Biochemist: The target is Hcp, a type VI secretion system tube protein from Methylocystaceae. Its site mixes a strand's polar backbone with greasy side chains and scattered charges. How does a binder cover the grease while satisfying the polar groups? We begin with a 63-residue minibinder.

Target: MAVDAFLKIDGVKGESKVKGMNDWIDILDVNFSIHNRASSHYGGGQGVGRADFGDISFVKRYDKASPTLMLFCANGKHIDKVEVILRKAGGDNALDFLKIEMKRCFVTSVVPSGLTSGDGMEQLSLSFEEFDLTYQEQDEKGKKADAAKFFYDVKAQEKKN

Starting binder: DDDDVEERLAPMAKAFSLGLELLFDGKLDRPVTLTVVFEDGSIIRVQVDSEDGTVSFSYRRPR

Computed backbone of the complex, before any changes:
Amino acid sequence: MAVDAFLKIDGVKGESKVKGMNDWIDILDVNFSIHNRASSHYGGGQGVGRADFGDISFVKRYDKASPTLMLFCANGKHIDKVEVILRKAGGDNALDFLKIEMKRCFVTSVVPSGLTSGDGMEQLSLSFEEFDLTYQEQDEKGKKADAAKFFYDVKAQEKKN
Amino acid sequence: DDDDVEERLAPMAKAFSLGLELLFDGKLDRPVTLTVVFEDGSIIRVQVDSEDGTVSFSYRRPR
């Protein structure tokens, strides 16, 4: 079973030709974390800790999206929506089992690597004001089943079920 | 076996959601690390670090 990851950033065209993912960006890595000192074992009992969302980061190969992303980073372009999809490939039934949707994003860094080696990769980081994650289960018959969801509005400092 | 991967992935997603709920409520009490390795060598990992009050997610494709 192969797993593919795709990134869509409003106003940016990538090179994917995968069905349903035309012009999405192919990505190799996704990473993010959330920290809350109030939940830390070493945080004091008085922690009115504000959750601190780290930027979400990606690793991707250079593609036609790269110059656009560098421009957006340099000029502080406000991006309305960013989507990440992890797709389970193979068999008769591909399934988009993880979806992350973020709103009101900025490109916070683009760090190239491998330019002299010919491997042409870059690390991309984004900030966001809303974060929506959905995991989609598949039942025994290959149909959609239960979903696990998480939503947080970073600006309002509020989670919603 | 694709069904085996699916069976591990669903508990990971539910643990991740619960970990985030507990994080925001300030109620993380124990560490959890869940890892799924796919047949192509891709890895998804969810880590709950109650010492630091951190929940993290990573996906990595083999190069």

Structural biologist: Every structure and outcome here is computed, and none comes from an assay. In the starting model, the binder's third strand pairs with a target strand, while its helix lies across the neighboring side chains. Each variant is built on the running best and compared with it.

Biochemist: Does binding get worse or better with serine in place of Asp2?

Structural biologist: Most likely neither, by the prediction, so the edit is dropped. Asp2, early in the helix, rests against target Met1. Serine has no lasting contact, though binder Glu39 gains a backbone hydrogen bond to that methionine.

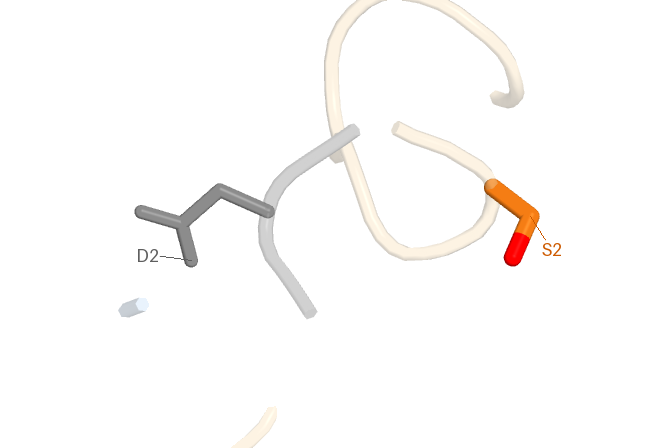
Serine in place of Asp2, with the old binder overlaid on the new pose: old side chain gray, new orange, and target residues, blue elsewhere, too distant to draw. Dashes in these pictures mark polar contacts in a single prediction; the discussion ignores those that don't recur across predictions.

Biochemist: What does aspartate in place of Glu51 do to binding?

Structural biologist: Nothing notable; predicted binding holds steady, and Glu51 stays. The shorter loop residue loses its contacts with target His41 but still reaches target Ser40 and Tyr42.

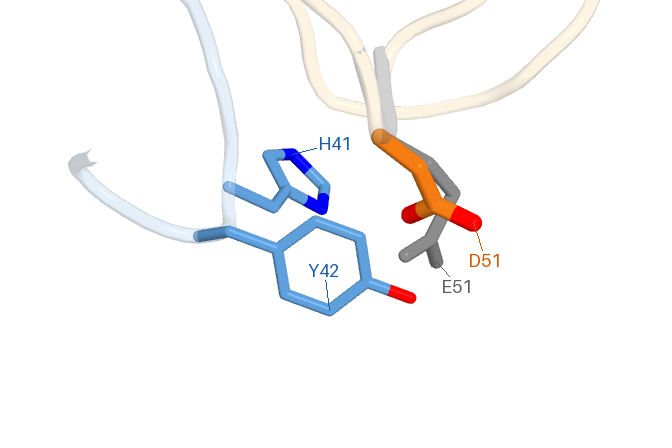
Aspartate in place of Glu51, beside target His41 and Tyr42.

Biochemist: Does tyrosine in place of Phe24 strengthen or weaken the complex?

Structural biologist: It weakens the modelled complex. Near the helix's end, Phe24 nestles among target Ala51, Phe53, Phe150 and Tyr152, and tyrosine keeps only the last. The added hydroxyl probably suits this largely nonpolar pocket poorly.

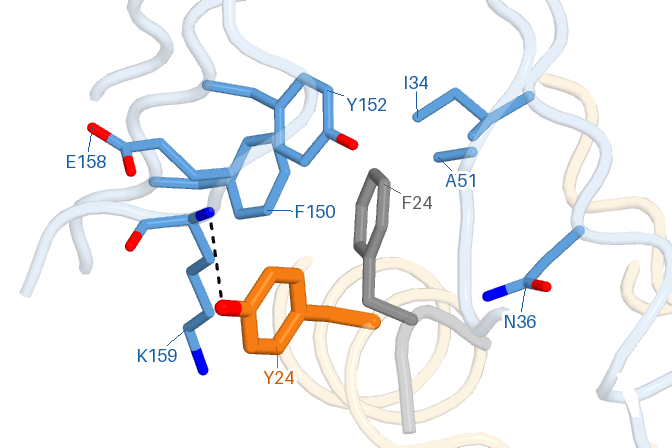
Tyrosine in place of Phe24, near target Ala51, Phe150 and Tyr152.

Biochemist: For tighter binding, is it worth synthesizing asparagine in place of Gly26 with threonine in place of Lys27?

Structural biologist: No, it is predicted to bind worse. In this loop, glycine's backbone bonds to target Ser39. Asparagine bonds to target Ala38 and Ser39, while threonine loses lysine's glancing contact. Binder Leu22 and Gly53 each lose a hydrogen bond, so local gains may come at a cost elsewhere.

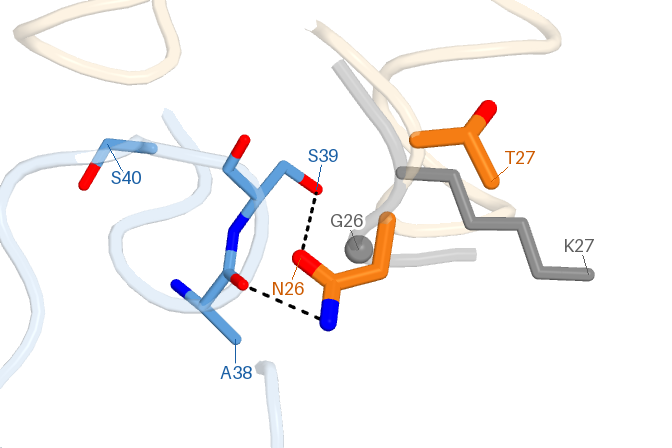
Asparagine in place of Gly26 and threonine in place of Lys27, beside target Ala38, Ser39 and Ser40.

Biochemist: Is binding worse or better with isoleucine in place of Glu39?

Structural biologist: Worse, the prediction says. This loop glutamate touches target Met1 and hydrogen-bonds to its backbone. Isoleucine's side chain cannot make that bond, but the variant has no reliable pose to confirm the explanation.

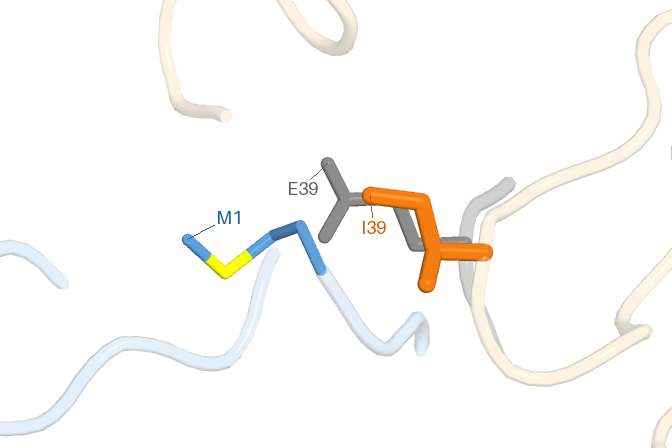
Isoleucine in place of Glu39, beside target Met1.

Biochemist: What does tyrosine in place of Phe57 do?

Structural biologist: It greatly weakens predicted binding. Phe57, on the third strand, pairs backbones with target Phe32 and sets its ring against that residue and target Leu98. The variant cannot be placed confidently; burying a hydroxyl among hydrocarbons is a plausible cost.

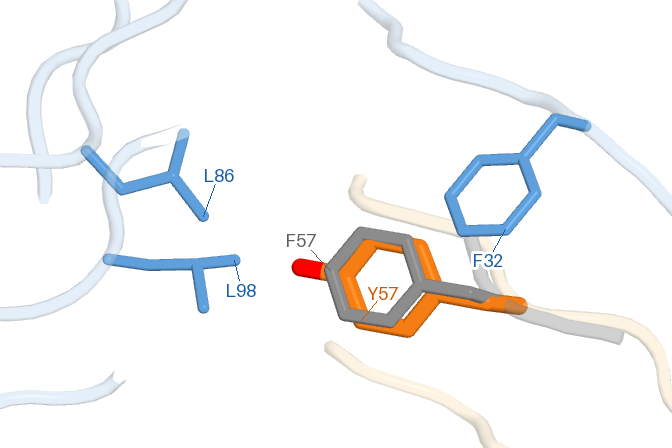
Tyrosine in place of Phe57, with target Phe32, Leu86 and Leu98.

Biochemist: Does glutamine in place of Phe38 strengthen or weaken the complex?

Structural biologist: It weakens the computed complex severely. Phe38, on the first strand, leans on target Val3. A polar amide might spoil that contact or the binder's own core, though the new pose is too uncertain to tell.

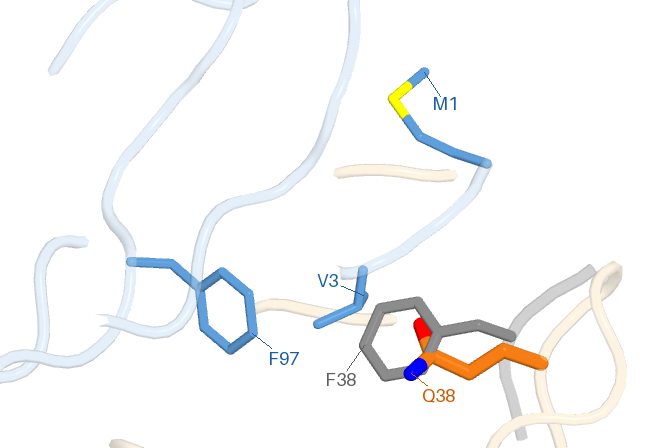
Glutamine in place of Phe38, with target Met1, Val3 and Phe97.

Biochemist: Is aspartate in place of Glu21, with valine in place of Gly53, worth making?

Structural biologist: No, expected binding is worse. Helical Glu21 only grazes target Lys159, while Gly53 begins the third strand with backbone bonds to target His35 and Asn36. Valine might crowd that junction, but the pose is unreliable and neither edit can be singled out.

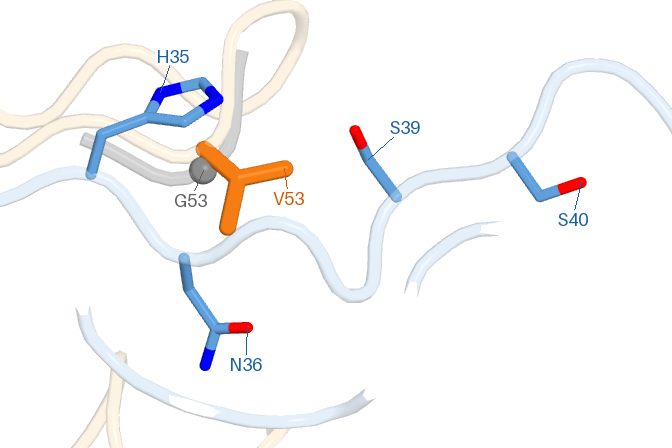
Valine in place of Gly53, near target His35, Asn36, Ser39 and Ser40.

Biochemist: Does binding get worse or better with arginine in place of Ala10?

Structural biologist: Better, by the prediction, and this becomes the running best. The helical alanine touches target Glu137 and bonds through its backbone to target Tyr135. Arginine instead forms a salt bridge with that glutamate, taking over from binder Lys14. Its long, positive side chain may reach the acid more comfortably. Binder Lys27 and Glu39 also gain backbone hydrogen bonds.

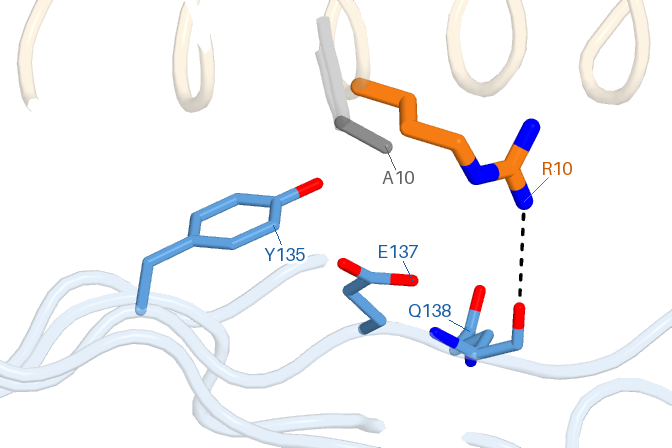
Arginine in place of Ala10, with target Tyr135, Glu137 and Gln138.

Biochemist: What does leucine in place of Glu39 do to binding?

Structural biologist: It sharply weakens predicted binding. Glu39 holds target Met1 through both backbone and side-chain hydrogen bonds, and leucine, like isoleucine, leaves no trustworthy pose. Together they suggest that this loop position needs a polar group.

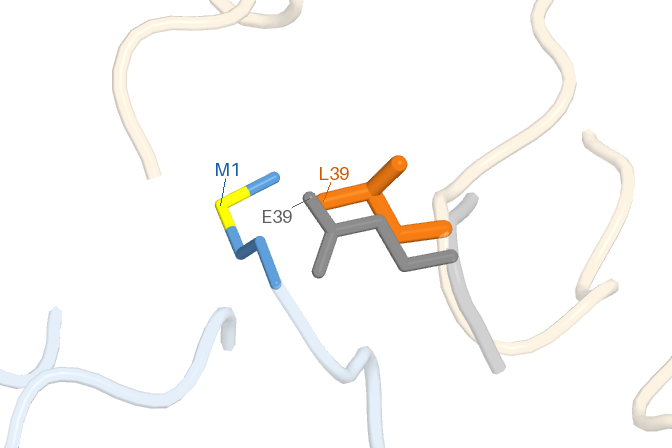
Leucine in place of Glu39, beside target Met1.

Biochemist: Does glutamine in place of Glu6, with aspartate in place of Glu51, strengthen or weaken the complex?

Structural biologist: It strengthens the modelled complex, and both edits carry forward. On the helix, glutamine trades a salt bridge with target Lys88 for contact with target Glu137 and Gln138, hydrogen-bonding to the latter's backbone. Binder residue 51 loses its bond to target Ser40. Removing negative charge near a target acid may help, and the aspartate alone is neutral in the starting design, but no variant isolates the glutamine.

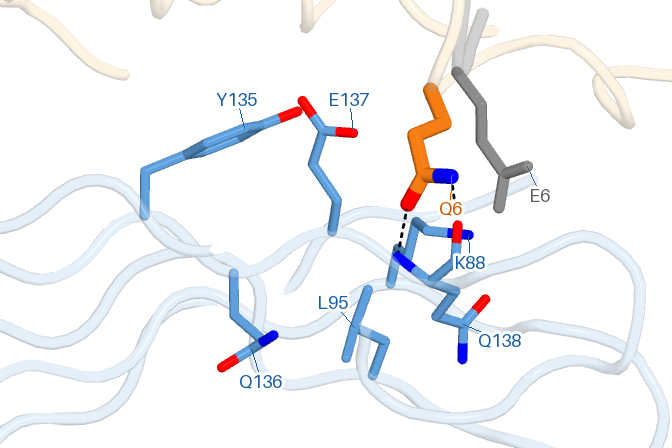
Glutamine in place of Glu6, near target Lys88, Glu137 and Gln138.

Biochemist: Is tyrosine in place of Phe24, with alanine in place of Asp52, worth synthesizing?

Structural biologist: No, it is predicted to bind far worse. Tyrosine again leaves target Ala51, Phe53 and Phe150, this time bonding to the backbone of target Gln157. The loop alanine keeps aspartate's backbone bond to target His35. Tyrosine is suspect from its earlier showing, though alanine may add to the damage.

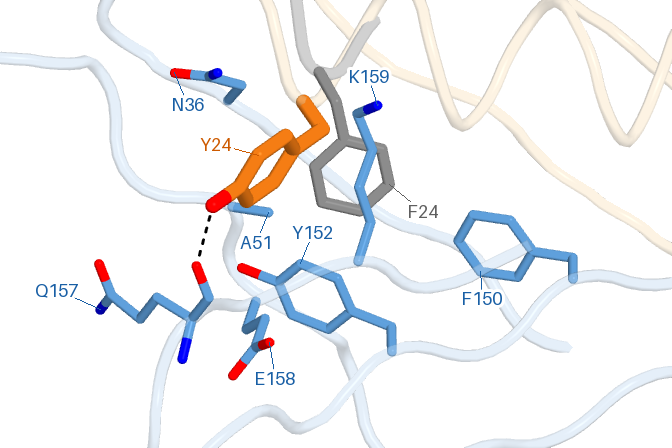
Tyrosine in place of Phe24, near target Tyr152, Gln157 and Lys159.

Biochemist: Is binding worse or better with valine in place of Phe24?

Structural biologist: Better, as computed, so valine joins the running best. It gives up target Ala51 but retains target Phe53, Phe150, Tyr152 and Lys159. Binder Lys14 and Glu21 gain salt bridges to target Asp146 and Lys159, respectively, although binder Asp3 comes near the like-charged target Glu140. A smaller nonpolar group may let the helix settle better.

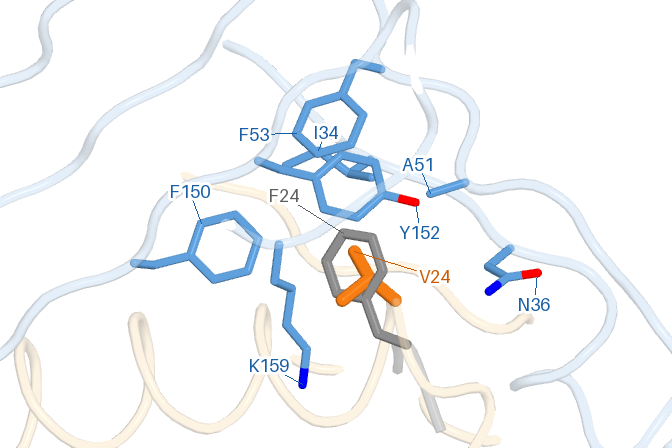
Valine in place of Phe24, among target Phe53, Phe150, Tyr152 and Lys159.

Biochemist: What do methionine in place of Leu20 and serine in place of Glu39 do?

Structural biologist: They weaken predicted binding. Helical Leu20 sits against target Ile34 and Phe150, and methionine also reaches target Phe131. Serine keeps a side-chain bond to target Met1 but loses the backbone pairing. This pair alone cannot apportion the loss.

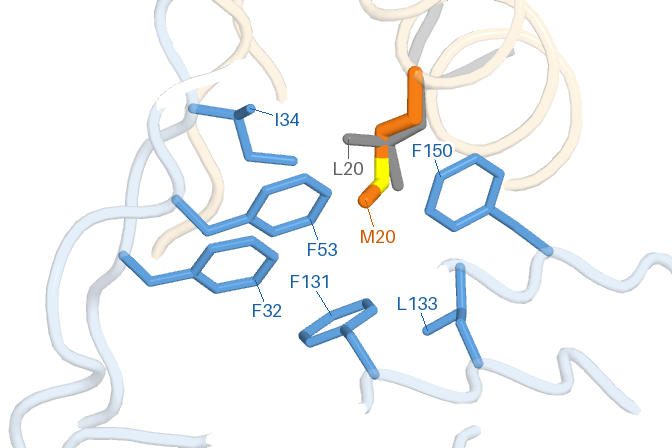
Methionine in place of Leu20, with target Ile34, Phe131 and Phe150.

Biochemist: Does methionine in place of both Ala13 and Leu20 strengthen or weaken the complex?

Structural biologist: It does neither in the prediction, so the running best stands. On the helix, Met13 adds target Leu98 to alanine's contact with target Tyr135, and Met20 adds target Leu133. Binder Gln6 loses its hydrogen bond to target Gln138, so gains and losses may cancel.

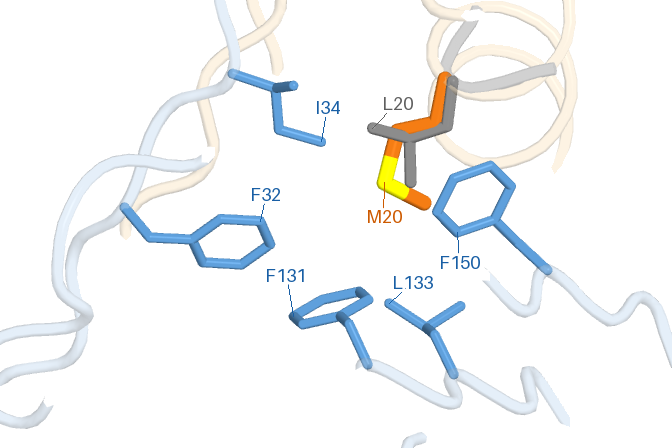
Methionine in place of Leu20, with target Ile34, Leu133 and Phe150.

Biochemist: Is methionine in place of Leu20 worth making by itself?

Structural biologist: No, it is expected to bind worse. It adds target Phe131 to leucine's contacts, but binder Glu21 loses its salt bridge and binder Leu22 its bond to target Ser39. The longer chain may unsettle the helix. By comparison, Met13 appears to offset that cost in the previous variant.

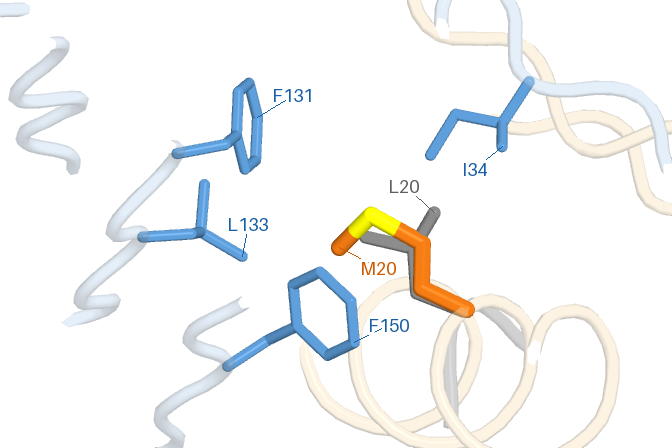
Methionine in place of Leu20, among target Ile34, Phe131, Leu133 and Phe150.

Biochemist: Does binding get worse or better with phenylalanine in place of Tyr59?

Structural biologist: Most likely neither, as modelled, and tyrosine stays. This third-strand residue loses its hydrogen bond to target Val3 and its contacts with target Leu28 and Asp29. It still covers target Val3, Ala5, Val30 and Leu86 and keeps its backbone pairing, so the hydroxyl seems dispensable.

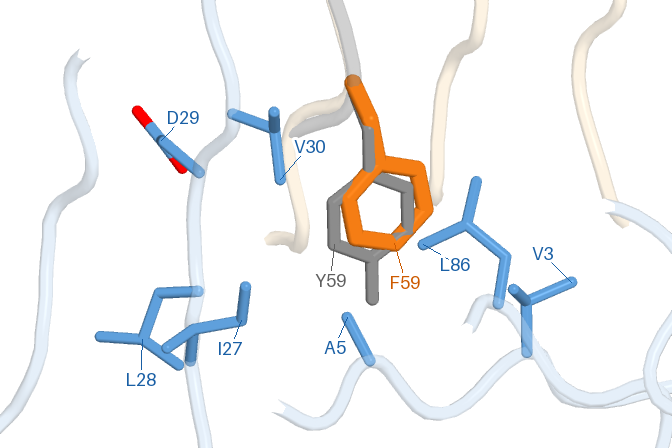
Phenylalanine in place of Tyr59, with target Val3, Ala5, Val30 and Leu86.

Biochemist: What does lysine in place of Arg61 do to binding?

Structural biologist: Nothing notable is predicted, and arginine stays. Either third-strand residue forms a salt bridge with target Asp4 and pairs with target Leu28. Lysine adds a bond to target Val3 without evident benefit, suggesting that either positive group serves.

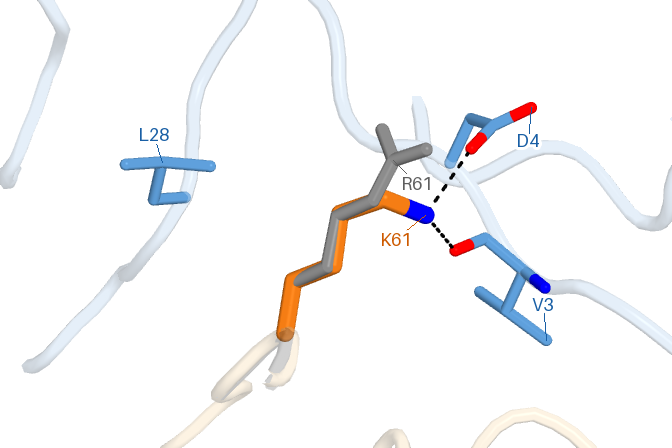
Lysine in place of Arg61, beside target Val3, Asp4 and Leu28.

Biochemist: Does methionine in place of Ala13, with leucine in place of Phe16, strengthen or weaken the complex?

Structural biologist: It strengthens the predicted complex, and both helix edits are kept. Where alanine meets only target Tyr135, methionine also reaches target Phe97 and Leu98. Leucine preserves phenylalanine's contacts with target Phe32 and Leu133. It may make room for methionine one turn away, but the gain belongs to the pair.

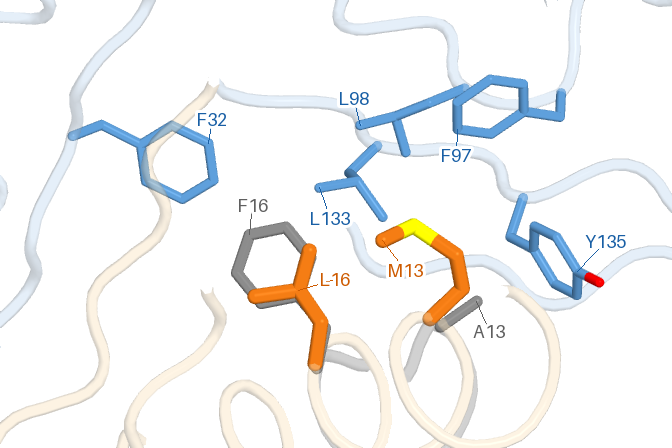
Methionine in place of Ala13 and leucine in place of Phe16, with target Phe32, Phe97, Leu98, Leu133 and Tyr135.

Biochemist: Which design is best overall?

Structural biologist: That one, with predicted binding far better than the start's. It carries Gln6, Arg10, Met13, Leu16, Val24 and Asp51.

Final binder: DDDDVQERLRPMMKALSLGLELLVDGKLDRPVTLTVVFEDGSIIRVQVDSDDGTVSFSYRRPR

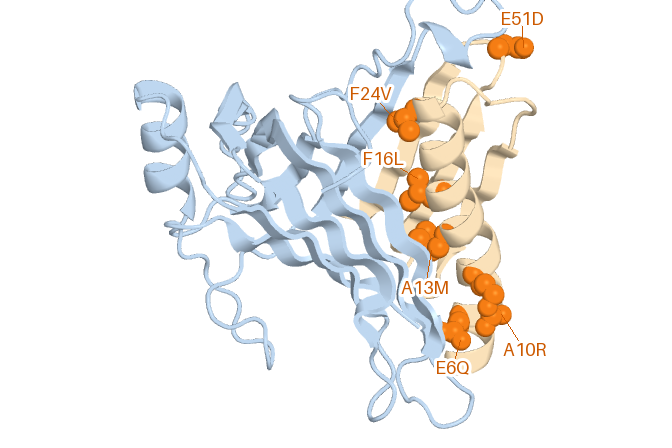
The whole final complex, with the target pale blue, the binder pale orange, and side chains that differ from the start as orange spheres.

Biochemist: So what does this target want from a binder?

Structural biologist: The predictions favor a paired strand backed by nonpolar packing. Binder Gly53, Val55, Phe57, Tyr59 and Arg61 hydrogen-bond along the target backbone from Asn36 to Leu28. On the binder, phenylalanine suits positions 38 and 57, tyrosine or phenylalanine suits 59, and a positive charge suits 61.

Along the binder's helix, they favor hydrophobic side chains of matched size: Met13 together with Leu16, leucine at 20 and compact valine at 24. Near target Glu137, they favor positive Arg10, with neutral Gln6 supported only alongside Asp51. Binder Glu39 supplies a polar grip on the target's amino terminus.

They argue against tyrosine at binder positions 24 and 57, glutamine at 38, greasy side chains at 39, and methionine alone at 20. The pairs replacing binder Gly26 or Gly53 also fare worse, so those glycines are safest kept. An added contact is no guarantee of better predicted binding, since others may be lost along the way.